Design review of a minibinder against a DUF6438 protein

The target was a DUF6438 domain-containing protein from a Crocinitomicaceae bacterium.

Target sequence: MKLTSIIFLFSLASAFSSCTTYRMQRSIDVAYAAVGDSQLYAQAIQSAITFERTACFGRCPAFKFVWNTDNSVSLKLTRPFQDGPLSSLQLGEFRASLHPTRAKQYAEAINSAAELCHYSSLEDEYDNPRVTDLPATITVINGKQVKARYGSPDLNTLYSAIQTILDETEWVATE

Starting binder sequence: SLEGFNMHERAILYAARRHYYSEGLSDAEVSAYLEQIKRFMIRARRADGTLDKERLKRLVAGQ

A model of the two together, with the target as the first chain:
């Protein structure tokens, strides 16, 4: 069996050498078609996107998400998610990478949502000093920070577009 | 193990991996192909560390 298997492998290795080269060439062509060249590895975003929620009185999650221009992402979780795909995460820090095609789709959804809420024209802060039990949501998009605790326009479409990234990412604890 | 590969290189490797699985290759066959591509990627880097597509394709073709 061992000697017969070795002889069989040598015969297949000759055929596989020609097939192996062609298959590898095709896989490189397919991969570059999907991903693009390194110089054209398109930045889906021009500057880092940050999405943060502060602690509240209650069971709301508290976290900071960062999406860098190289499509690396990080999540720091300081209060747990109660349900949904992130509810299995322990507190701490996580990292991942976004696939470039998905990153472009996420960026388009965020840009559309930001246009609908007129993000570029928002105040820097929407807060009420008498309302201290609610979480603040803090976003940075295209270098513009908006902190919203109370009295903002409806930003939920924008927040949901960013939350989708968190929910779909396969997070890896960094220890 | 993708230690030592940048984000673009990892994206290329993941796309090649998906392609190999779509063609019905086994885990062992996919692993063997990806290890060979990794070796070619290292040789195909420019001085600034970026992957030279045409050099990678030439290295694979000359195998």
């Amino acid at each position: 069996m061992k000697l017969t298997s070795i002889i069989f492998l040598f015969s297949l290795a000759s055929a596989f050498s020609s097939c192996t080269t062609y298959r590898m060439q095709r896989s490189i062509d397919v991969a570059y078609a999907a991903v693009g060249d390194s110089q054209l590895y398109a930045q889906a975003i021009q500057s880092a996107i940050t999405f943060e929620r502060t602690a509240c009185f209650g069971r709301c999650p508290a976290f900071k998400f960062v999406w860098n221009t190289d499509n690396s992402v990080s999540l720091k979780l300081t209060r747990p998610f109660q349900d949904g795909p992130l509810s299995s995460l322990q507190l701490g820090e996580f990292r991942a990478s976004l696939h470039p095609t998905r990153a472009k789709q996420y960026a388009e959804a965020i840009n559309s949502a930001a246009e609908l809420c007129h993000y570029s024209s928002l105040e820097d802060e929407y807060d009420n000093p008498r309302v201290t039990d609610l979480p603040a949501t803090i976003t940075v998009i295209n270098g513009k920070q908006v902190k919203a605790r109370y009295g903002s326009p409806d930003l939920n479409t924008l927040y949901s577009a960013i939350q989708t990234i968190l929910d779909e990412t396969e997070w890896v604890a960094t220890e | 193990s993708l230690e030592g590969f940048n984000m673009h290189e990892r994206a290329i490797l993941y796309a090649a991996r998906r392609h190999y699985y779509s063609e019905g290759l086994s885990d062992a066959e996919v692993s063997a192909y990806l290890e060979q591509i990794k070796r070619f990627m290292i040789r195909a880097r420019r001085a600034d560390g970026t992957l030279d597509k045409e050099r990678l394709k030439r290295l694979v073709a000359g195998q």

All structures and binding effects described here were computed, and none was measured.

The first variant had valine in place of binder Ala11, which lay against target Val35 and Tyr41, and glutamate in place of Lys53, which touched target Tyr32. The predicted effect was to reduce binding sharply. No reliable pose emerged, leaving crowding by valine and the charge reversal as possible causes. The starting design stayed, since replacements were carried forward only when a variant improved on the best design so far.

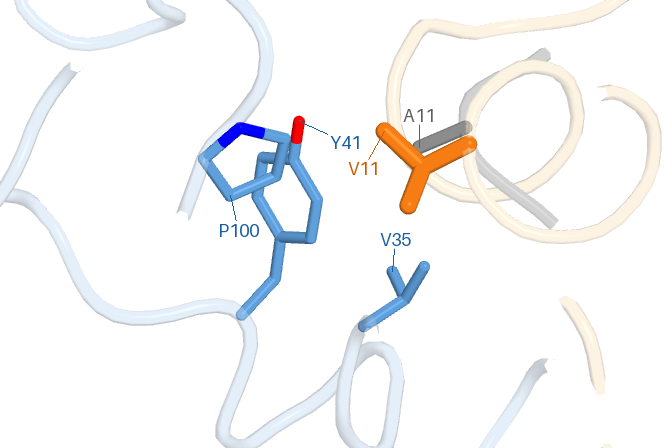
Valine (orange) in place of binder Ala11 (gray), with target Val35, Tyr41 and Pro100 in blue. In every panel, a dashed line is a polar contact in that particular model; only those that persist from model to model count as bonds in the text.

Next, leucine replaced binder Glu23, which formed salt bridges with target Arg23 and Arg26, and phenylalanine replaced Ala61, which grazed target Thr21 and Gln25. Against the best design so far, the pair likely lost heavily on binding. The binder could not be placed with confidence. Leaving the arginines without their acidic partner may have hurt, as may phenylalanine's bulk.

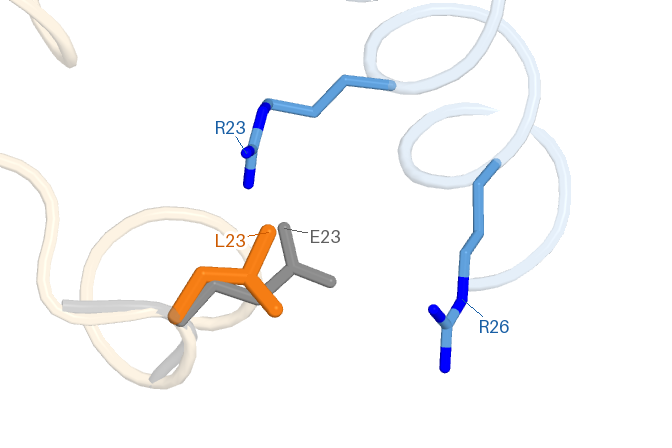
Leucine in place of binder Glu23, near target Arg23 and Arg26.

Isoleucine took the place of binder Leu25, a loop residue resting on target Arg23, and glycine that of Ala61, at the fringe of target Thr21 and Gln25. Checked in silico, this looked like a wash and was not kept. Both positions retained their contacts, suggesting that either aliphatic side chain could cover the arginine's nonpolar stem.

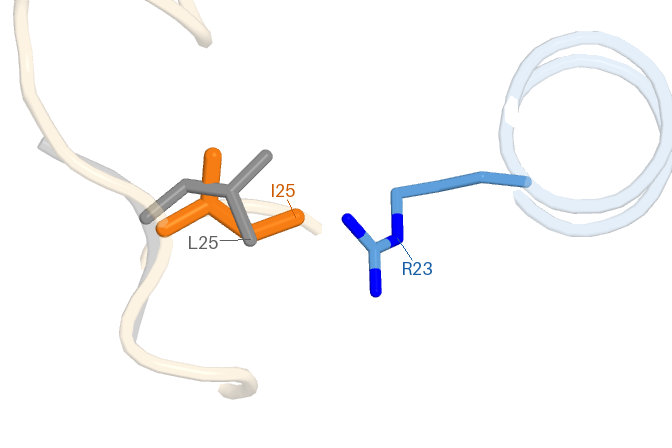
Isoleucine in place of binder Leu25, beside target Arg23.

The following variant put leucine in place of binder Ile12, phenylalanine in place of His19 and glutamate in place of Tyr33. On the target, the isoleucine had touched Ala31, Tyr32 and Val35, the histidine Arg26, Ser27 and Val30, and the tyrosine Thr20, Arg23 and Met24. Predicted affinity was roughly preserved, and the variant was set aside. Leucine and phenylalanine inherited the old contacts, probably through similar shape, while glutamate only brushed target Met24. Tyrosine's packing seemed dispensable in this combination.

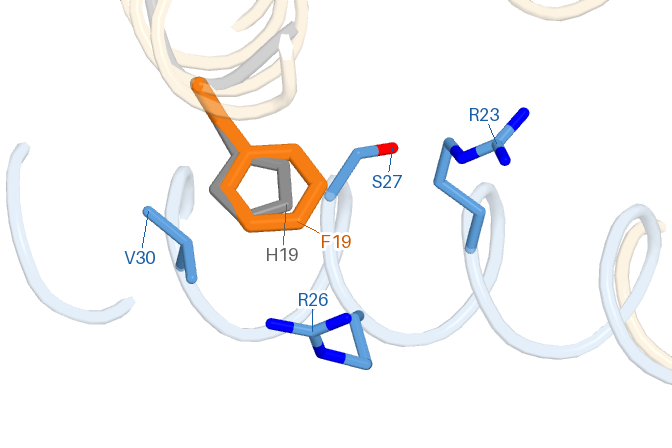
Phenylalanine in place of binder His19, with target Arg23, Arg26, Ser27 and Val30.

Serine then replaced binder Ala16, which skimmed target Ser27 and Ala31; glutamine replaced Arg18, which had no lasting partner; and valine replaced Leu56, which leaned on target Ile28. The result was likely a far poorer binder than the best design so far. No dependable pose was found, though a polar serine and a shorter valine might both suit this largely nonpolar patch badly.

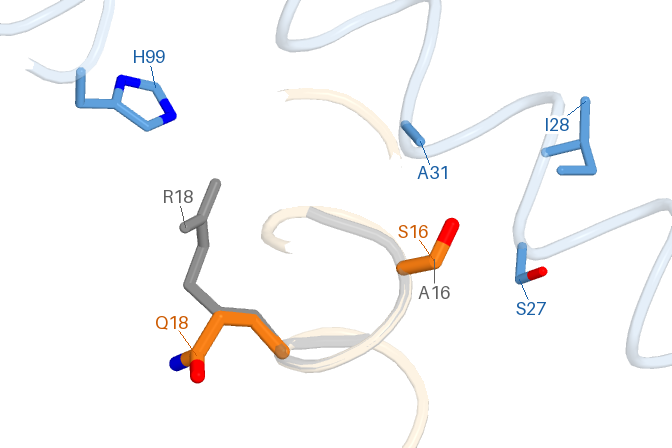
Serine and glutamine in place of binder Ala16 and Arg18, with target Ser27, Ile28, Ala31 and His99.

At the start of the binder's third helix, serine went in place of Asp52, which had no steady contact, and arginine in place of Lys53, which lay on target Tyr32. According to the prediction, these made the binder far better at holding the target, and both were carried forward. The pose shifted, and binder Ser52 hydrogen-bonded to target Asp124. Arginine kept the tyrosine contact and engaged the target further, with a hydrogen bond to the Ser121 backbone, a salt bridge to Glu123 and a bond from its own backbone to Asp124. Binder His8 left target Gly36 and Ser38 for Ser120, while binder Asn6 and Met7 reached target Gly143 and Asn142. Removing a negative charge plausibly eased the approach to this acidic loop, and arginine offered more hydrogen-bond donors than lysine, but neither replacement was tested alone.

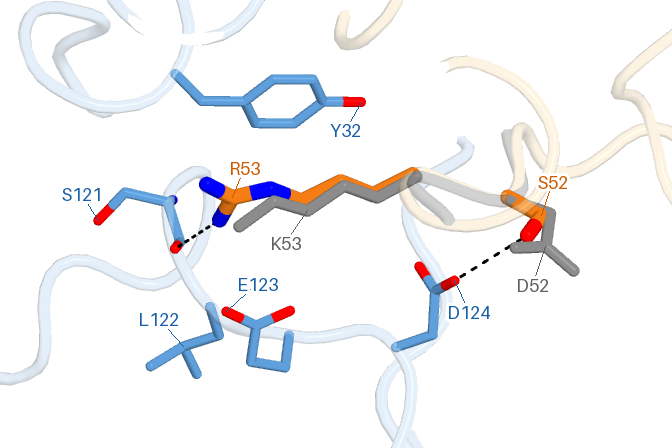
Serine and arginine in place of binder Asp52 and Lys53, with target Tyr32 and Ser121 through Asp124.

On that design, serine replaced binder Asn6, methionine Gln36 and serine Leu51. The asparagine had touched target Gly143, the leucine had bonded to it backbone to backbone, and the glutamine had met target Met24. What these did in the model was greatly reduce binding. Methionine kept its partner, but both serines lost the glycine, and binder His8 returned to target Gly36 and Ser38. The loop replacements may have undone the newer pose.

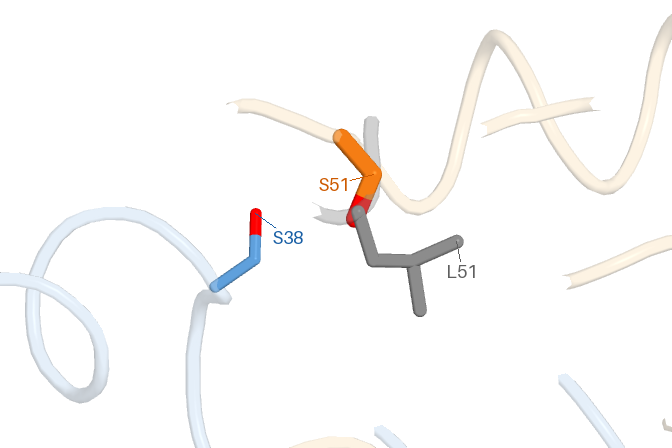
Serine in place of binder Leu51, near target Ser38.

Another variant had asparagine in place of binder Met7, which touched target Gln46 and Asn142; glycine in place of Arg53, which engaged target Tyr32, Ser121, Glu123 and Asp124; and valine in place of Gln63, which touched target Thr21. Against the best design so far, it likely lost by a wide margin. Asparagine kept both partners and hydrogen-bonded to target Gln46, valine made no stable contact, and glycine retained only the backbone bond to target Asp124. Losing the arginine side chain seemed the likeliest cost.

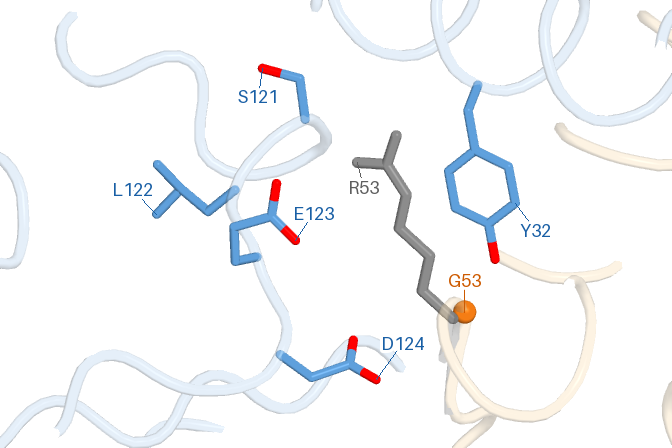
Glycine in place of binder Arg53, with target Tyr32 and Ser121 through Asp124.

Leucine was tried in place of binder Asn6, against target Gly143, with asparagine in place of Tyr33, which covered target Thr20, Arg23 and Met24. In silico, this looked like a major downgrade, with no trustworthy pose to inspect. Since the tyrosine had been replaced earlier without net harm, suspicion fell tentatively on the loss of binder Asn6.

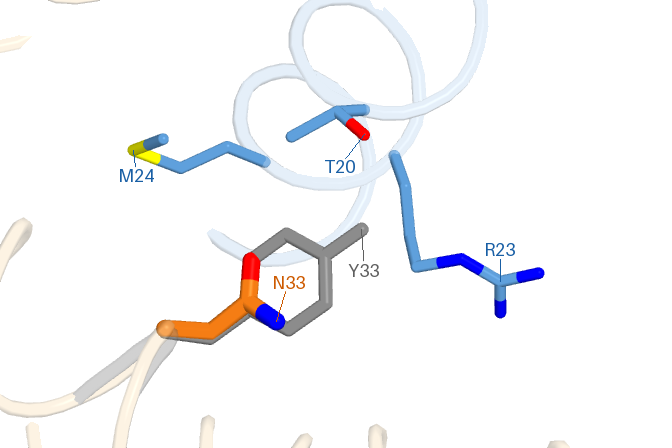
Asparagine in place of binder Tyr33, with target Thr20, Arg23 and Met24.

In the binder's first helix, proline replaced Met7, and leucines replaced Ile12 and Ala16. On the target, the methionine had touched Gln46 and Asn142, the isoleucine Ala31, Tyr32 and Val35, and the alanine, faintly, Ser27 and Ala31. With these replacements, predicted affinity climbed, and all three were kept. Binder Pro7 and Leu12 held the same partners, while Leu16 settled against target Ser27, Ile28 and Ala31. Binder Arg53 lost its salt bridge to target Glu123, which was apparently not essential. Filling the space beside alanine was a plausible source of the gain, although proline might also have steadied the start of the helix.

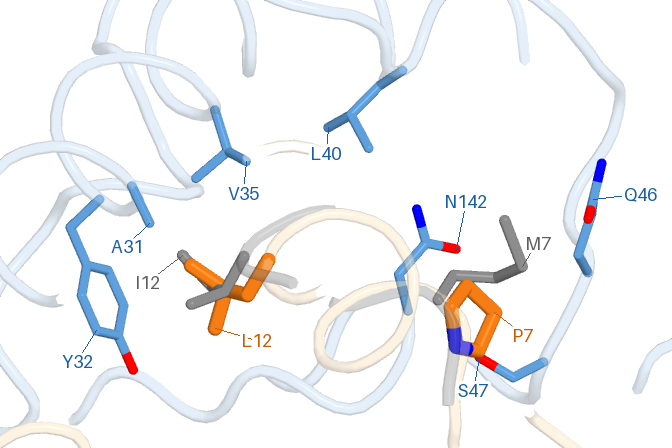
Proline and leucine in place of binder Met7 and Ile12, with target Ala31, Tyr32, Val35, Gln46 and Asn142.

Glutamine then went in place of binder Arg53, which contacted target Tyr32, Ser121 and Asp124. Valine and methionine replaced binder Ala61 and Gln63, both loosely touching target Thr21, the alanine also Gln25. This was likely a much poorer binder than the best design so far. Valine packed against target Gln25 and methionine against target Thr20, Thr21 and Met24, but glutamine missed the target's Ser121 backbone. The added packing apparently could not make up for arginine.

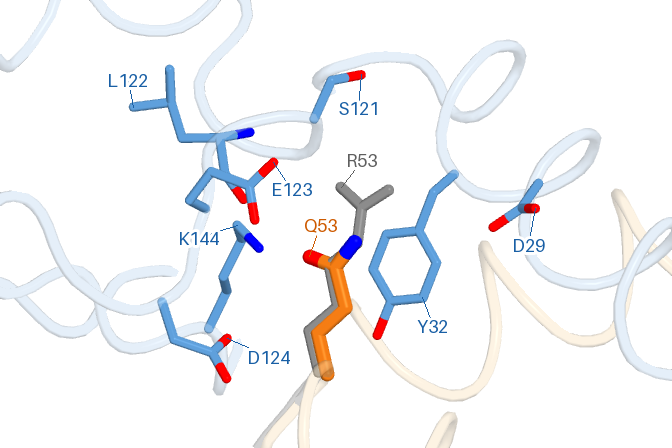
Glutamine in place of binder Arg53, with target Tyr32, Ser121 and Asp124.

Glutamate replaced binder Asn6, next to target Gly143, and tyrosine replaced Leu12, seated among target Ala31, Tyr32 and Val35. According to the prediction, the binder became far worse at holding the target. No convincing pose resulted. Tyrosine may have been too large for a site that accepted isoleucine and leucine, though glutamate could also have contributed.

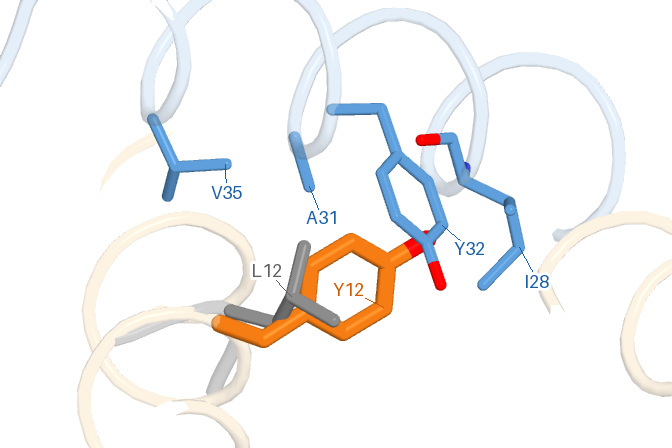
Tyrosine in place of binder Leu12, with target Ile28, Ala31, Tyr32 and Val35.

Alanine took the place of binder Gln36, which rested on target Met24, and proline that of Leu51, which brushed target Tyr32, Asp124 and Gly143. The computed effect was to cut binding severely. Alanine hardly reached the methionine, proline's backbone bonded to target Tyr32, and the binder shifted, losing contacts at target Ser120, Asn142 and Gly143. As with serine at this position, an altered loop shape may have redirected the binder.

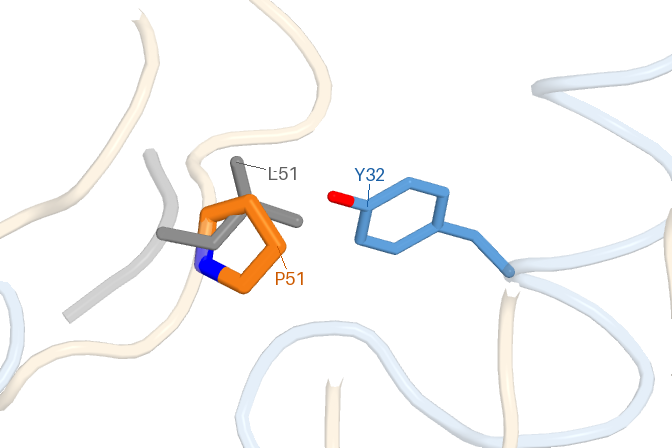
Proline in place of binder Leu51, beside target Tyr32.

Threonine replaced binder Pro7, which met target Gln46 and Asn142, and aspartate replaced His8, which lay against target Ser120, Asn142 and Lys144 and shared a backbone hydrogen bond with that asparagine. Against the best design so far, the pair likely lost badly. Threonine touched target Ala109 instead, and aspartate found no steady partner. A short acid probably could not reproduce the ring's packing, though proline was removed too.

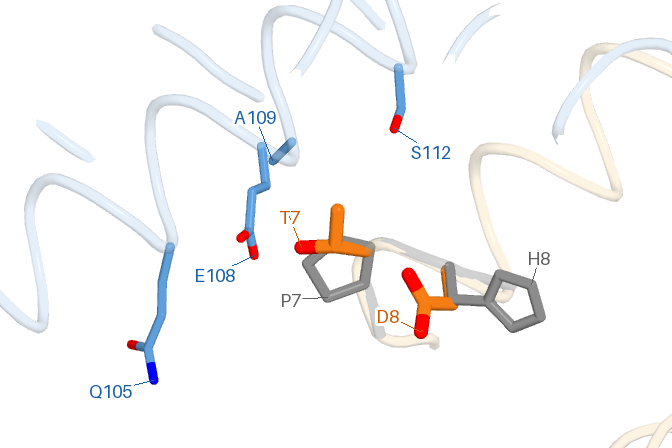
Threonine and aspartate in place of binder Pro7 and His8, with target Gln105, Glu108, Ala109 and Ser112.

The next variant had isoleucine in place of binder Pro7, against target Gln46 and Asn142; glutamine in place of Ala11, just reaching target Val35; and leucine in place of Ile37, on target Met24 and Ile28. Checked in silico, it looked like a steep downgrade. Leucine kept its partners and glutamine packed against the valine, but the pose moved, taking isoleucine to target Gln105 and Tyr106. As with valine earlier, extra bulk at binder position 11 may have been hard to accommodate, or losing proline may have mattered.

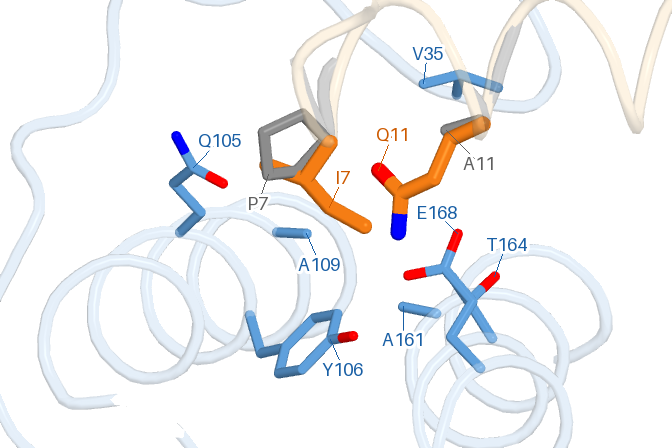
Isoleucine and glutamine in place of binder Pro7 and Ala11, with target Val35, Gln105 and Tyr106.

Tyrosine in place of binder Leu12, which touched target Ala31, Tyr32 and Val35, was then paired with arginine in place of Ile37, which touched target Met24 and Ile28. Modelled affinity fell a long way, and the binder's placement was uncertain. An oversized ring or a charge on a hydrophobic patch could each have been responsible.

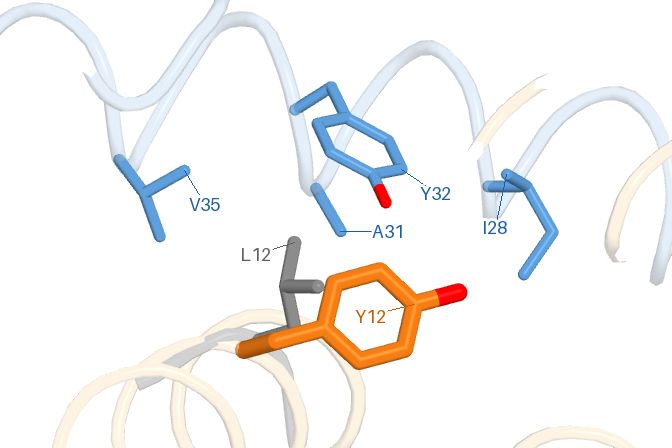
Tyrosine in place of binder Leu12, near target Ile28, Ala31, Tyr32 and Val35.

Serine replaced binder Thr50, aspartate Ser52 and histidine Arg53. On the target, the threonine had packed against Val140, Gly143 and Gln145, the old serine had bonded to Asp124, and the arginine had engaged Tyr32, Ser121 and Asp124. This was likely a far weaker binder than the best design so far. Without a reliable pose, repulsion between the restored aspartate and target Asp124, along with histidine's shorter reach, remained conjecture.

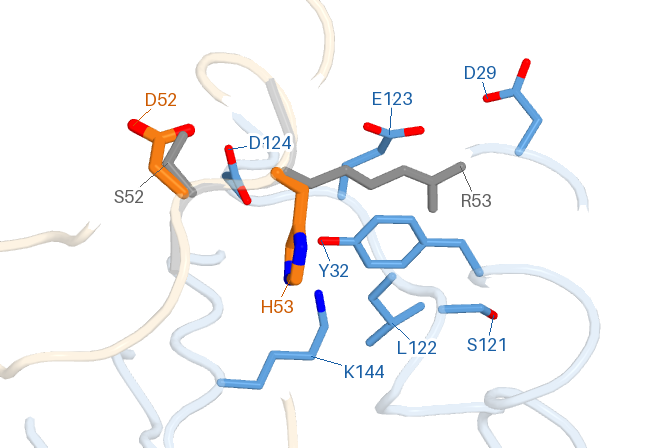
Aspartate and histidine in place of binder Ser52 and Arg53, with target Tyr32, Ser121, Glu123 and Asp124.

Phenylalanine went in place of binder Leu25, on target Arg23, and tyrosine in place of Ile37, on target Met24 and Ile28. According to the prediction, the binder held the target about as well as before, and neither was kept. Both rings retained the old partners, and tyrosine hydrogen-bonded to the target's Met24 backbone, while binder Leu16 lost target Ile28. These positions seemed roomy enough for aromatics, with gains and losses perhaps cancelling.

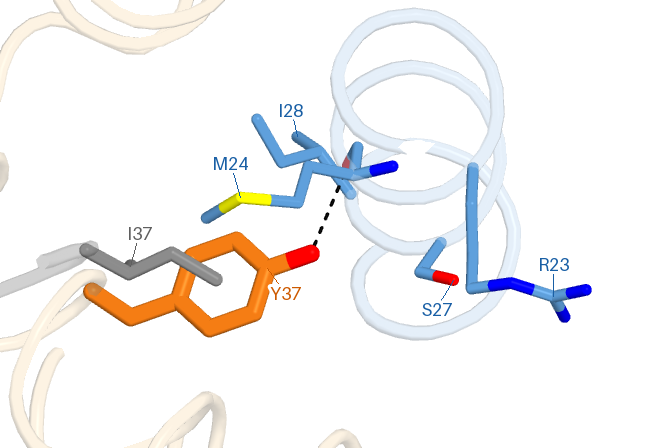
Tyrosine in place of binder Ile37, with target Arg23, Met24, Ser27 and Ile28.

Glutamine replaced binder Phe40, which pressed on target Met24, and leucine replaced Arg53, which contacted target Tyr32, Ser121 and Asp124. What these did, by computation, was reduce binding greatly. Glutamine made no lasting contact, and leucine kept target Tyr32 and Asp124 but lacked a side-chain donor for Ser121. Both the missing bond and the reduced cover over the methionine may have counted.

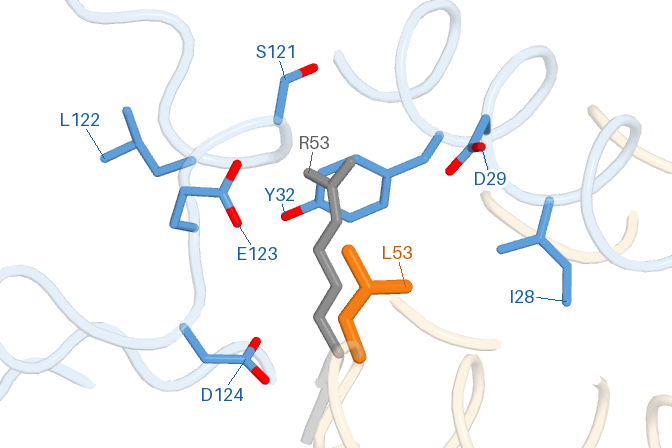
Leucine in place of binder Arg53, with target Tyr32, Ser121 and Asp124.

The best design overall carried Pro7, Leu12, Leu16, Ser52 and Arg53. It had a confidently modelled interface and was predicted to bind far better than the start.

Final binder sequence: SLEGFNPHERALLYALRRHYYSEGLSDAEVSAYLEQIKRFMIRARRADGTLSRERLKRLVAGQ

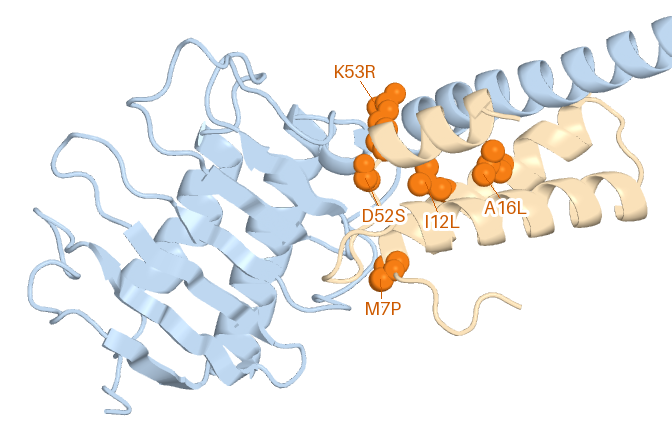
The final complex, with the target pale blue, the binder pale orange and the side chains that differ from the start as orange spheres.

The predictions favored nonpolar cover along the target helix bearing Met24, Ile28, Ala31, Tyr32 and Val35, supplied by binder Leu12, Ala15, Leu16, Ile37, Phe40, Leu56 and Val60. Polar contacts flanked it, with binder Tyr20, Glu23 and Lys57 meeting target Ser27, Arg23 and Asp29, respectively. Aromatic replacements were tolerated at binder positions 19, 25 and 37, without evident benefit.

They also favored a hold on two target loops. At target Ser121 through Asp124, that meant a small neutral hydrogen-bond donor at binder position 52 and arginine at 53, supported by a salt bridge from binder Arg46. At target Val140 through Gln145, it meant binder Asn6, Pro7, His8 and Thr50, with Leu51 perhaps maintaining the binder's loop shape.

The predictions argued against replacing binder Arg53, Asn6 or Leu51, placing acids at binder positions 8 or 52, enlarging Ala11, putting tyrosine at 12, introducing a charge at 37 or making 40 polar. Every variant combined replacements, so each of these preferences remained an inference.